Interviewer: The target is a bacterial hydroxyproline-2-epimerase, shown here as: MAKHIFDCIDAHTCGNPVRLVRSGAPELIGENMMDKREHFIKDYYWILKSLMFEPRGHDLMSGGFLYQPKSDEFDVGILFIETSGCLPMCGHGTIGLVTIMIEEKLVIPKNKGMVILETPAGRVDAYFSVKNGKVSM

The starting binder is a nanobody: EVQLQESGGGLVQAGGSLRLSCAASGSIDRIASSGWYRQAPGKQREVVAVITTVDIIKYVDSVKGRFTISRDNAKNTVYLQMNSLKPEDTAVYYCNVLLRDPYDTQEWGKGTLVTVSS

In silico complex, binder last:
């Protein structure tokens, strides 16, 4: 039985639980996040089941991975996971993942107060503010 | 509280290669991202490359395809592989880290000179 270790940051944003996988994300083949999502669904869906279903997760939780984006236009690529599937876009997931990535400095946006995301559904410009090290959107 | 030591600078002919190293010591668990900046004579310091602890990487356009940033967590060292060097790459190269704190504290190395001759 293979051993896999996922290092996660769990948080609540506006009452919504979110899980960012900080390490252990699979290496995905694809020139963009849409193609990487297809690879994840094909070969790595067991990760979604392992992380998002009880006892490690639950139906209310949004999760995600960070990837190098397809071009410098974007600050980061995002892959969304939850019990309903590996979604091309998730609004609550976006809020939670952006909050964590900015507060933990996992991504350093090129524009102050905005992070440009590559999602499987396309470009998303997420605006935020920081007060005393805390992010609000 | 984080100390940075650069090495690997020197004189090289155009088209040549150099590898810069930046060893970190002290409170290294506080490092959020690491990077390389450079300052050519009479110019402002500019970002060259940045890498985060989740391996999200950015380069300035002028070095894309020629420079590669990487890190070795076991050695607490960040590298800049510089290939196809041009005279305009001549600068003092500084290692930089951004710390996880509310003040966005940055720590800098003393710099290492890279001179690219034609």
């Amino acid at each position: 039985m293979a051993k896999h270790i996922f290092d996660c940051i769990d948080a609540h944003t506006c009452g919504n639980p979110v899980r960012l996988v900080r390490s252990g994300a699979p290496e995905l083949i694809g020139e963009n996040m849409m193609d990487k999502r297809e690879h994840f669904i094909k070969d790595y869906y067991w990760i979604l089941k392992s992380l998002m279903f009880e006892p490690r997760g639950h139906d209310l939780m949004s999760g995600g991975f960070l990837y190098q984006p397809k071009s410098d236009e974007f600050d980061v690529g995002i892959l969304f996971i939850e019990t309903s599937g590996c979604l091309p876009m998730c609004g609550h997931g976006t809020i939670g993942l952006v909050t964590i990535m900015i507060e933990e400095k996992l991504v350093i946006p090129k524009n102050k107060g905005m992070v440009i995301l590559e999602t499987p559904a396309g470009r998303v410009d997420a605006y935020f503010s920081v007060k005393n090290g805390k992010v609000s959107m | 509280e984080v100390q940075l030591q650069e090495s690997g600078g020197g004189l090289v002919q155009a088209g040549g290669s150099l590898r810069l190293s930046c060893a970190a010591s002290g409170s290294i668990d506080r490092i959020a991202s690491s990077g390389w900046y450079r300052q050519a004579p009479g110019k402002q310091r500019e970002v060259v490359a940045v890498i985060t602890t989740v391996d999200i990487i950015k380069y300035v356009d002028s070095v894309k395809g020629r420079f590669t940033i990487s890190r070795d967590n076991a050695k607490n060292t960040v590298y800049l592989q510089m290939n196809s060097l041009k005279p305009e790459d001549t600068a003092v190269y500084y290692c930089n880290v951004l710390l996880r704190d509310p003040y966005d504290t940055q720590e800098w190395g003393k710099g290492t000179l890279v001179t690219v001759s034609s």

Numbering runs sequentially along each chain, with no antibody scheme. How does the nanobody sit?

Designer: Every structure and outcome here is a computed prediction, untested by experiment. In the binder's CDR2, Thr52 and Val54 rest against target Leu106, Ile56 lies on Tyr67 and Val76, and Lys58 pairs with Asp75. CDR3 gathers around target Lys105, while the binder's framework meets target Asp72.

Interviewer: What happens with isoleucine in place of the binder's Lys58?

Designer: The modelled interface deteriorates sharply. Lys58 forms a salt bridge with target Asp75, and the mutant has no reliable docking position. Isoleucine cannot balance that negative charge, which probably matters. The starting design remains the parent, the best so far, on which each mutant is built.

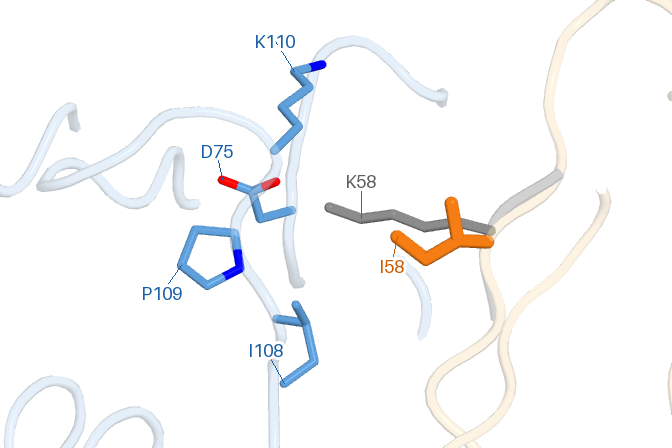
Isoleucine at binder position 58, overlaid on the parent's pose near target Asp75 and Ile108, with the old side chain gray, the new one orange and target residues blue. Dashes in these pictures mark polar contacts in a single prediction; a bond that most other predictions lack is treated as absent in the text.

Interviewer: And isoleucine for Val54, leucine for Tyr59 and tyrosine for Asp104, together?

Designer: Predicted binding is greatly reduced, and no convincing pose emerges. In the parent, Val54 touches target Arg22 and Leu106, Tyr59 grazes Asp72, and Asp104 pairs with Lys105. Crowding or the lost charge could be responsible, but the effects cannot be separated.

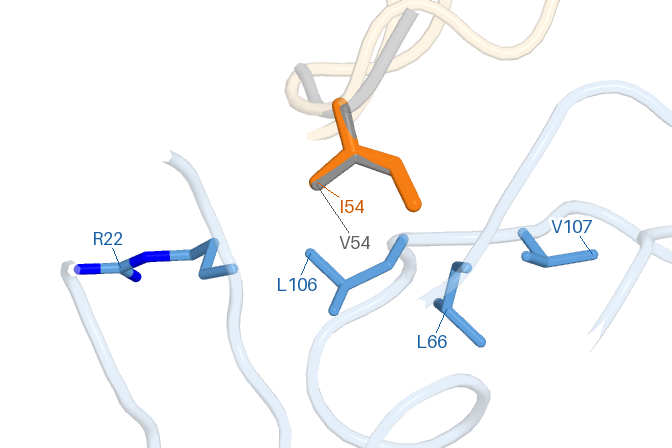
Isoleucine in place of binder Val54, with target Arg22, Leu66, Leu106 and Val107.

Interviewer: What about glutamine in place of Leu99, in CDR3?

Designer: Predicted binding is essentially unchanged. Leu99 only brushes target Lys105, whereas Gln99 makes a backbone hydrogen bond to it, and binder Arg100 settles against Glu104. These gains bring no clear benefit, so the parent stays.

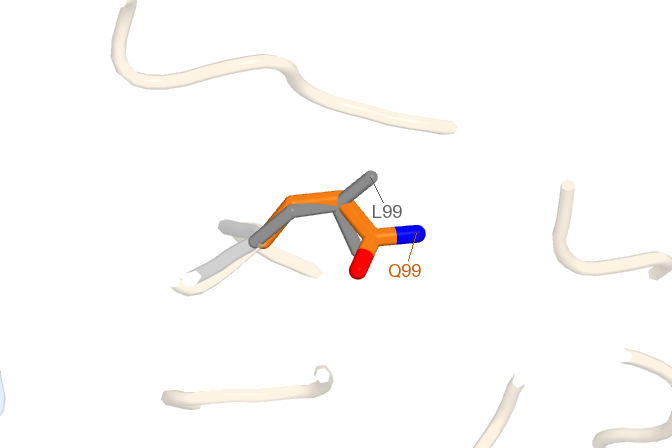
Glutamine in place of binder Leu99, with no target residue near enough to draw.

Interviewer: Glycine in place of Asp104, alone?

Designer: The modelled interface deteriorates. Glycine has no side chain to keep the salt bridge with target Lys105, and binder Asp101 also loses its backbone hydrogen bond to that lysine. The aspartate seems to help hold this loop against the target.

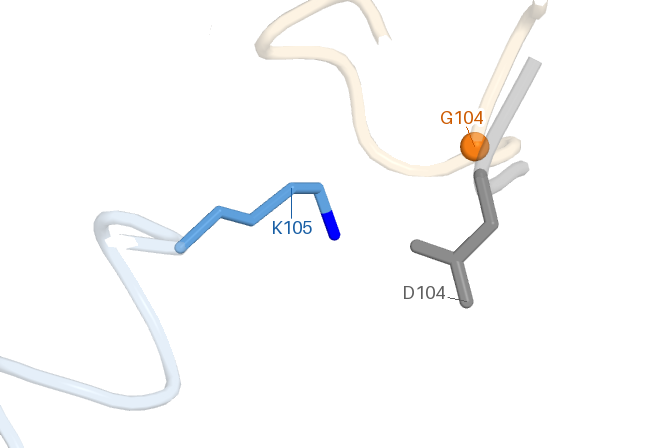
Glycine in place of binder Asp104, with target Lys105.

Interviewer: How does aspartate fare in place of Leu98?

Designer: The modelled interface improves, and this mutant becomes the parent. Leu98 lies against target Lys105 and Ile108; Asp98 instead forms a salt bridge with Lys105. Binder Val50 now reaches Ile108, and Thr52 adds contact with Val107 and Ile108, although Asp101 loses its backbone bond. The lysine apparently suits a charged partner, while CDR2 takes over the hydrophobic packing.

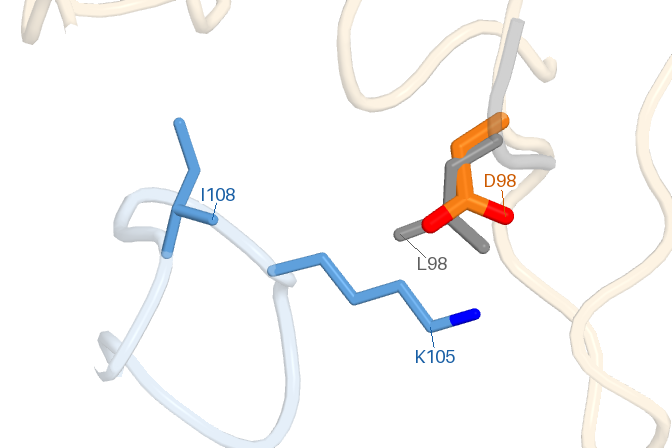
Aspartate in place of binder Leu98, with target Lys105 and Ile108.

Interviewer: What does valine do in place of Thr52?

Designer: It greatly reduces predicted binding, leaving no dependable pose. Thr52 hydrogen-bonds to the backbone of target Leu106 and nestles against Leu106, Val107 and Ile108. Valine has nearly the same shape but no hydroxyl, which suggests that this polar group is important.

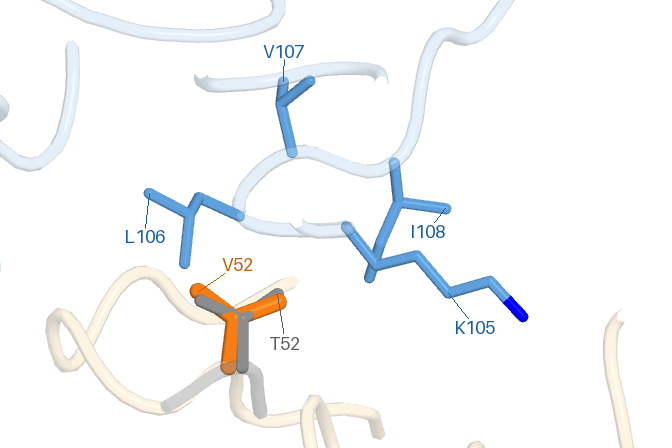
Valine in place of binder Thr52, with target Lys105 through Ile108.

Interviewer: And isoleucine in place of Asp55?

Designer: The modelled interface deteriorates severely, and the binder's placement becomes uncertain. Asp55 makes only glancing contact with target Gln68, so contacts don't explain this. Perhaps the CDR2 turn needs a residue that adopts its backbone shape more readily than branched isoleucine.

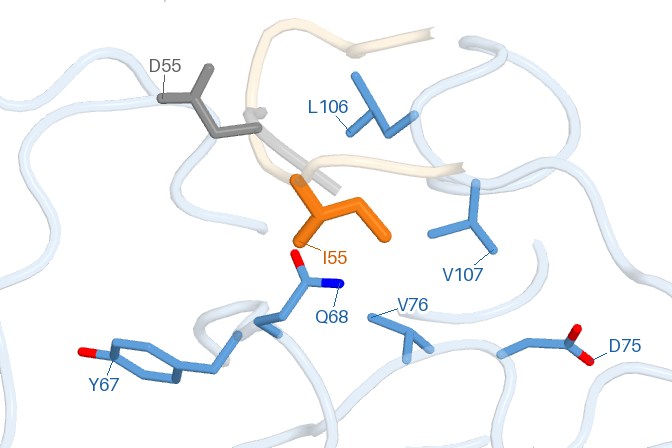
Isoleucine in place of binder Asp55, with target residues including Tyr67, Gln68 and Asp75.

Interviewer: Valine in place of Thr53?

Designer: Predicted binding stays about level. Threonine skims target Leu106, and valine skims both Leu106 and Arg22. Binder Arg100 loses its hydrogen bond to the backbone of target Glu104, at no evident cost. The parent keeps threonine.

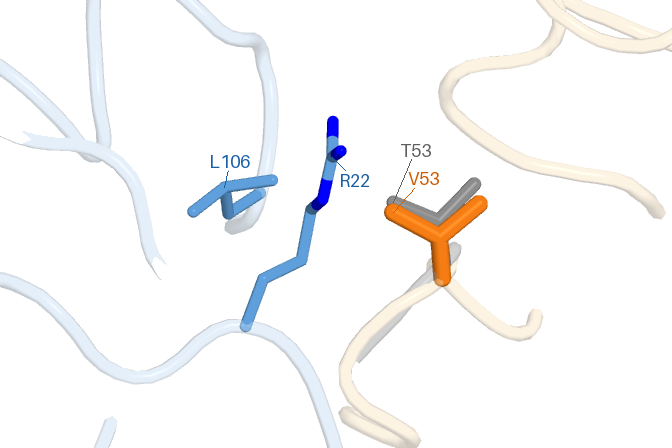
Valine in place of binder Thr53, with target Arg22 and Leu106.

Interviewer: What about phenylalanine for Ile56, threonine for Leu99 and lysine for Arg100?

Designer: Together they reduce predicted binding. Phe56 extends its packing beyond target Tyr67 and Val76 to Leu66, Gln68 and Val107, but binder Ile57 loses its backbone bond to Gln68. Thr99 lacks the backbone bond to Lys105 that Leu99 makes in this parent. Lys100 gives up arginine's salt bridge and hydrogen bond with target Glu104 and sits near the similarly charged Arg22. No single replacement can be blamed, but the extra packing does not compensate.

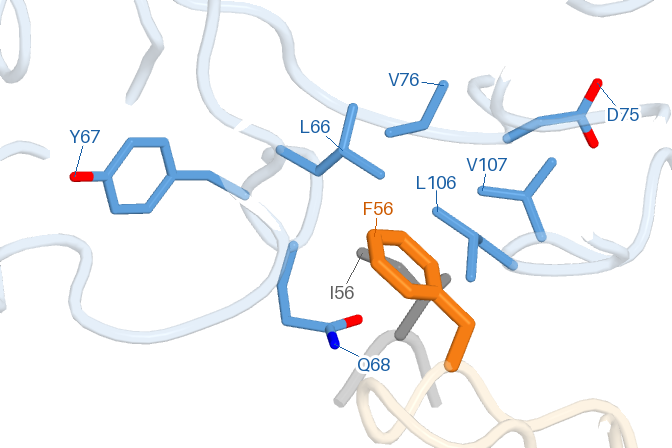
Phenylalanine in place of binder Ile56, with target residues including Leu66, Tyr67, Gln68 and Val76.

Interviewer: And tyrosine in place of Ile57?

Designer: Predicted binding is improved. Tyr57 keeps the backbone hydrogen bond to target Gln68 and also packs against that residue. A flat ring plausibly covers glutamine better than isoleucine does. Tyr57 joins Asp98 in the parent.

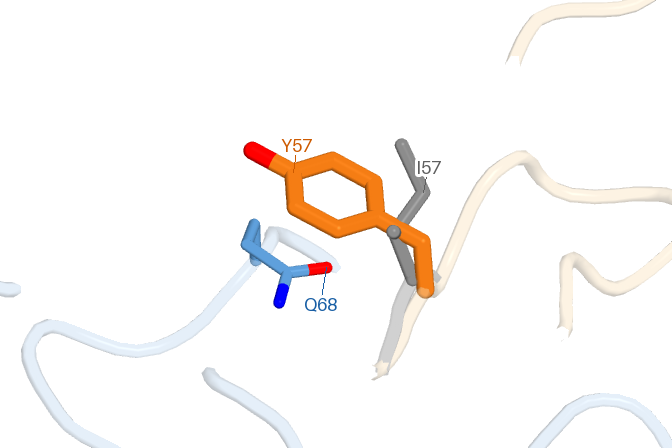
Tyrosine in place of binder Ile57, with target Gln68.

Interviewer: How about threonine for Ile28, serine for Thr52 and glycine for Asp104?

Designer: The modelled interface deteriorates markedly. Position 28, in CDR1, has no lasting target contact either way. Ser52 keeps its hydrogen bond and packing with target Leu106 but loses Val107 and Ile108, presumably for lack of threonine's methyl group. Gly104 again forfeits the Lys105 salt bridge, so serine's own share is uncertain.

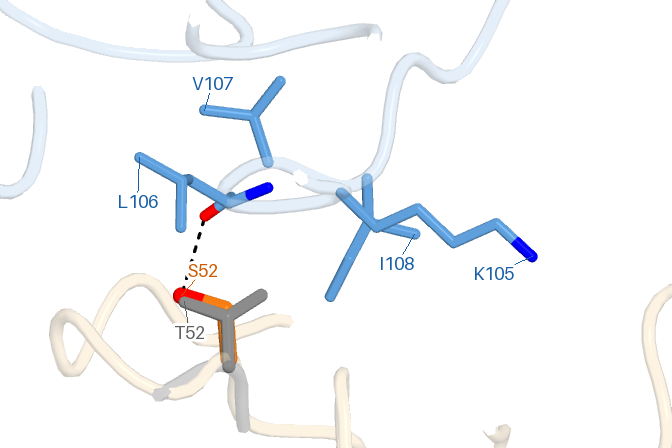
Serine in place of binder Thr52, with target Lys105 through Ile108.

Interviewer: Does valine in place of Thr53 behave differently with Tyr57 present?

Designer: No, predicted binding is again about the same. Threonine brushes target Arg22 and Leu106, valine only Leu106, and binder Arg100 again loses its bond to the Glu104 backbone. This position seems peripheral, and the parent stands.

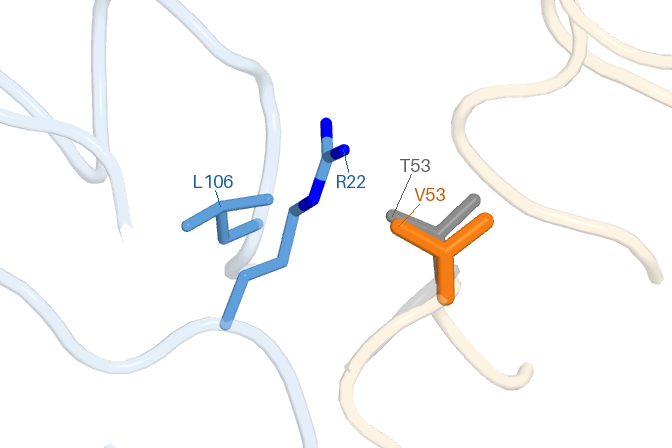
Valine in place of binder Thr53 in the Tyr57 design, with target Arg22 and Leu106.

Interviewer: Phenylalanine in place of Thr52?

Designer: Predicted binding is reduced by a wide margin. The ring still contacts target Leu106, Val107 and Ile108, but the hydrogen bond disappears. Binder Val50 leaves Ile108, and Lys58 trades its Asp75 salt bridge and a bond to the Ile108 backbone for bonds to the backbone of Phe74 and Asp75. The bulk probably displaces its neighbours.

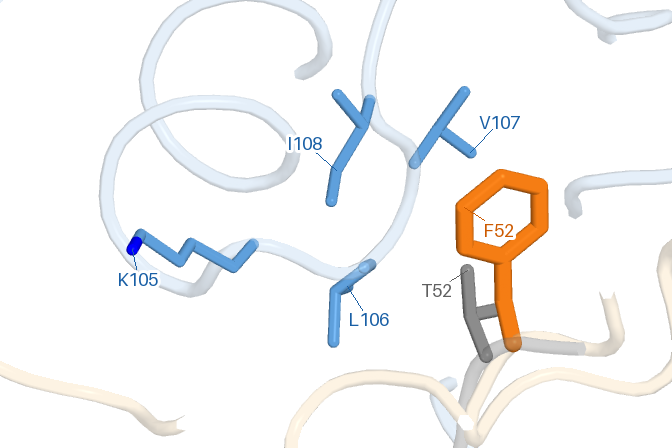
Phenylalanine in place of binder Thr52, with target Lys105 through Ile108.

Interviewer: What about valine for Thr53, asparagine for Asp55 and tyrosine for Leu99?

Designer: The modelled interface improves, and all three enter the parent. Their own contacts hardly change: Val53 grazes target Leu106, Asn55 grazes Gln68, and Tyr99 keeps the backbone bond to Lys105. Binder Asp101 regains its backbone bond to Lys105, while Arg100 swaps its hydrogen bond to Glu104 for packing. Valine alone is neutral, which points toward the other replacements or the combination, but the contacts offer no clear explanation.

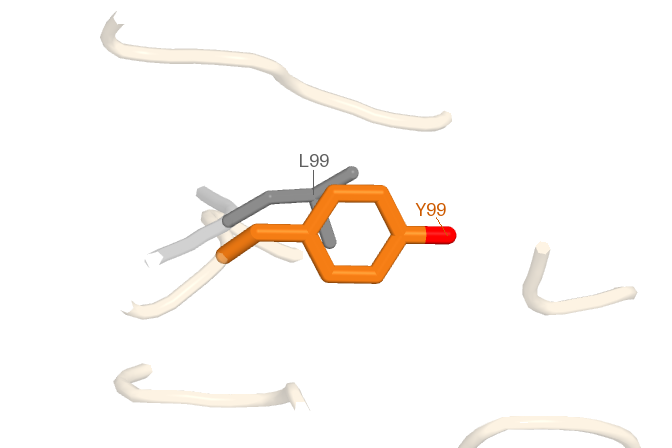
Tyrosine in place of binder Leu99, with no target residue near enough to draw.

Interviewer: And proline for Ala32, histidine for Tyr57 and proline for Lys58?

Designer: Predicted binding is heavily reduced, and the binder shifts. Pro32 loosens alanine's contact with target Lys105, and His57 keeps the backbone bond to Gln68 without the packing. Pro58 loses lysine's hold on Asp75 and Ile108. Binder Asp98 and Tyr99 also let go of Lys105. Proline may distort the strand, though these effects are entangled.

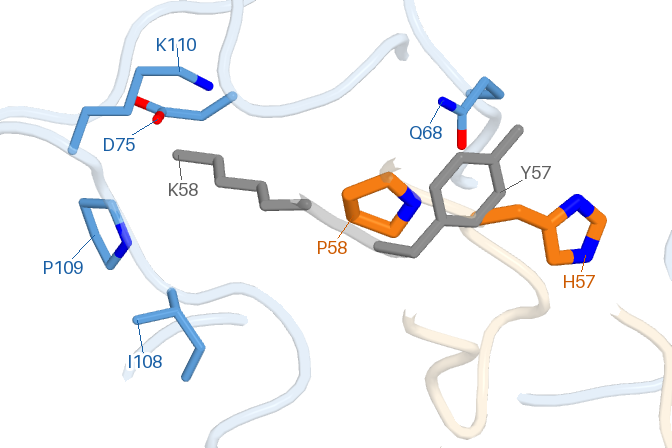
Proline in place of binder Lys58 and histidine in place of Tyr57, with target residues including Gln68, Asp75 and Ile108.

Interviewer: Which design comes out best overall?

Designer: The one carrying Val53, Asn55, Tyr57, Asp98 and Tyr99. Its interface is confidently modelled, and predicted binding is greatly improved over the start. Its sequence is: EVQLQESGGGLVQAGGSLRLSCAASGSIDRIASSGWYRQAPGKQREVVAVITVVNIYKYVDSVKGRFTISRDNAKNTVYLQMNSLKPEDTAVYYCNVDYRDPYDTQEWGKGTLVTVSS

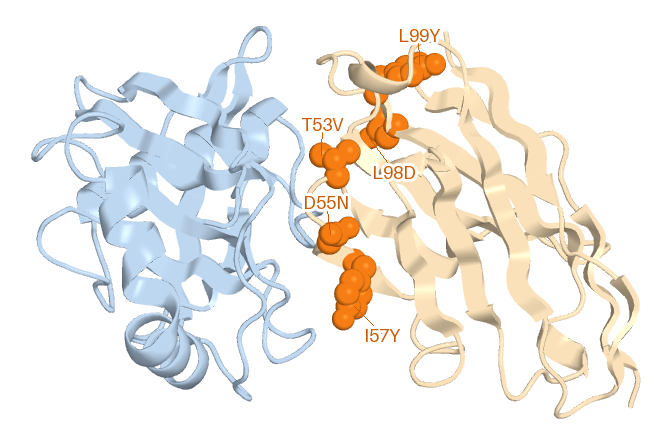
The final complex, with the target pale blue, the binder pale orange and side chains that differ from the start as orange spheres.

Interviewer: What does this target want from a binder?

Designer: The predictions favor acidic side chains at binder positions 98 and 104 around target Lys105, and lysine at 58 facing Asp75. They favor threonine at 52, able both to bond with the Leu106 backbone and to pack along Leu106 to Ile108, and tyrosine at 57 against Gln68. Val54, Ile56 and Arg100 also carry contacts, though their replacements appear only in combinations. Positions 53 and 99 allow some variety, and 55 seems to prefer aspartate or asparagine. The predictions argue against removing the hydroxyl or adding bulk at 52, placing isoleucine at 55, and giving up the charges at 58 and 104.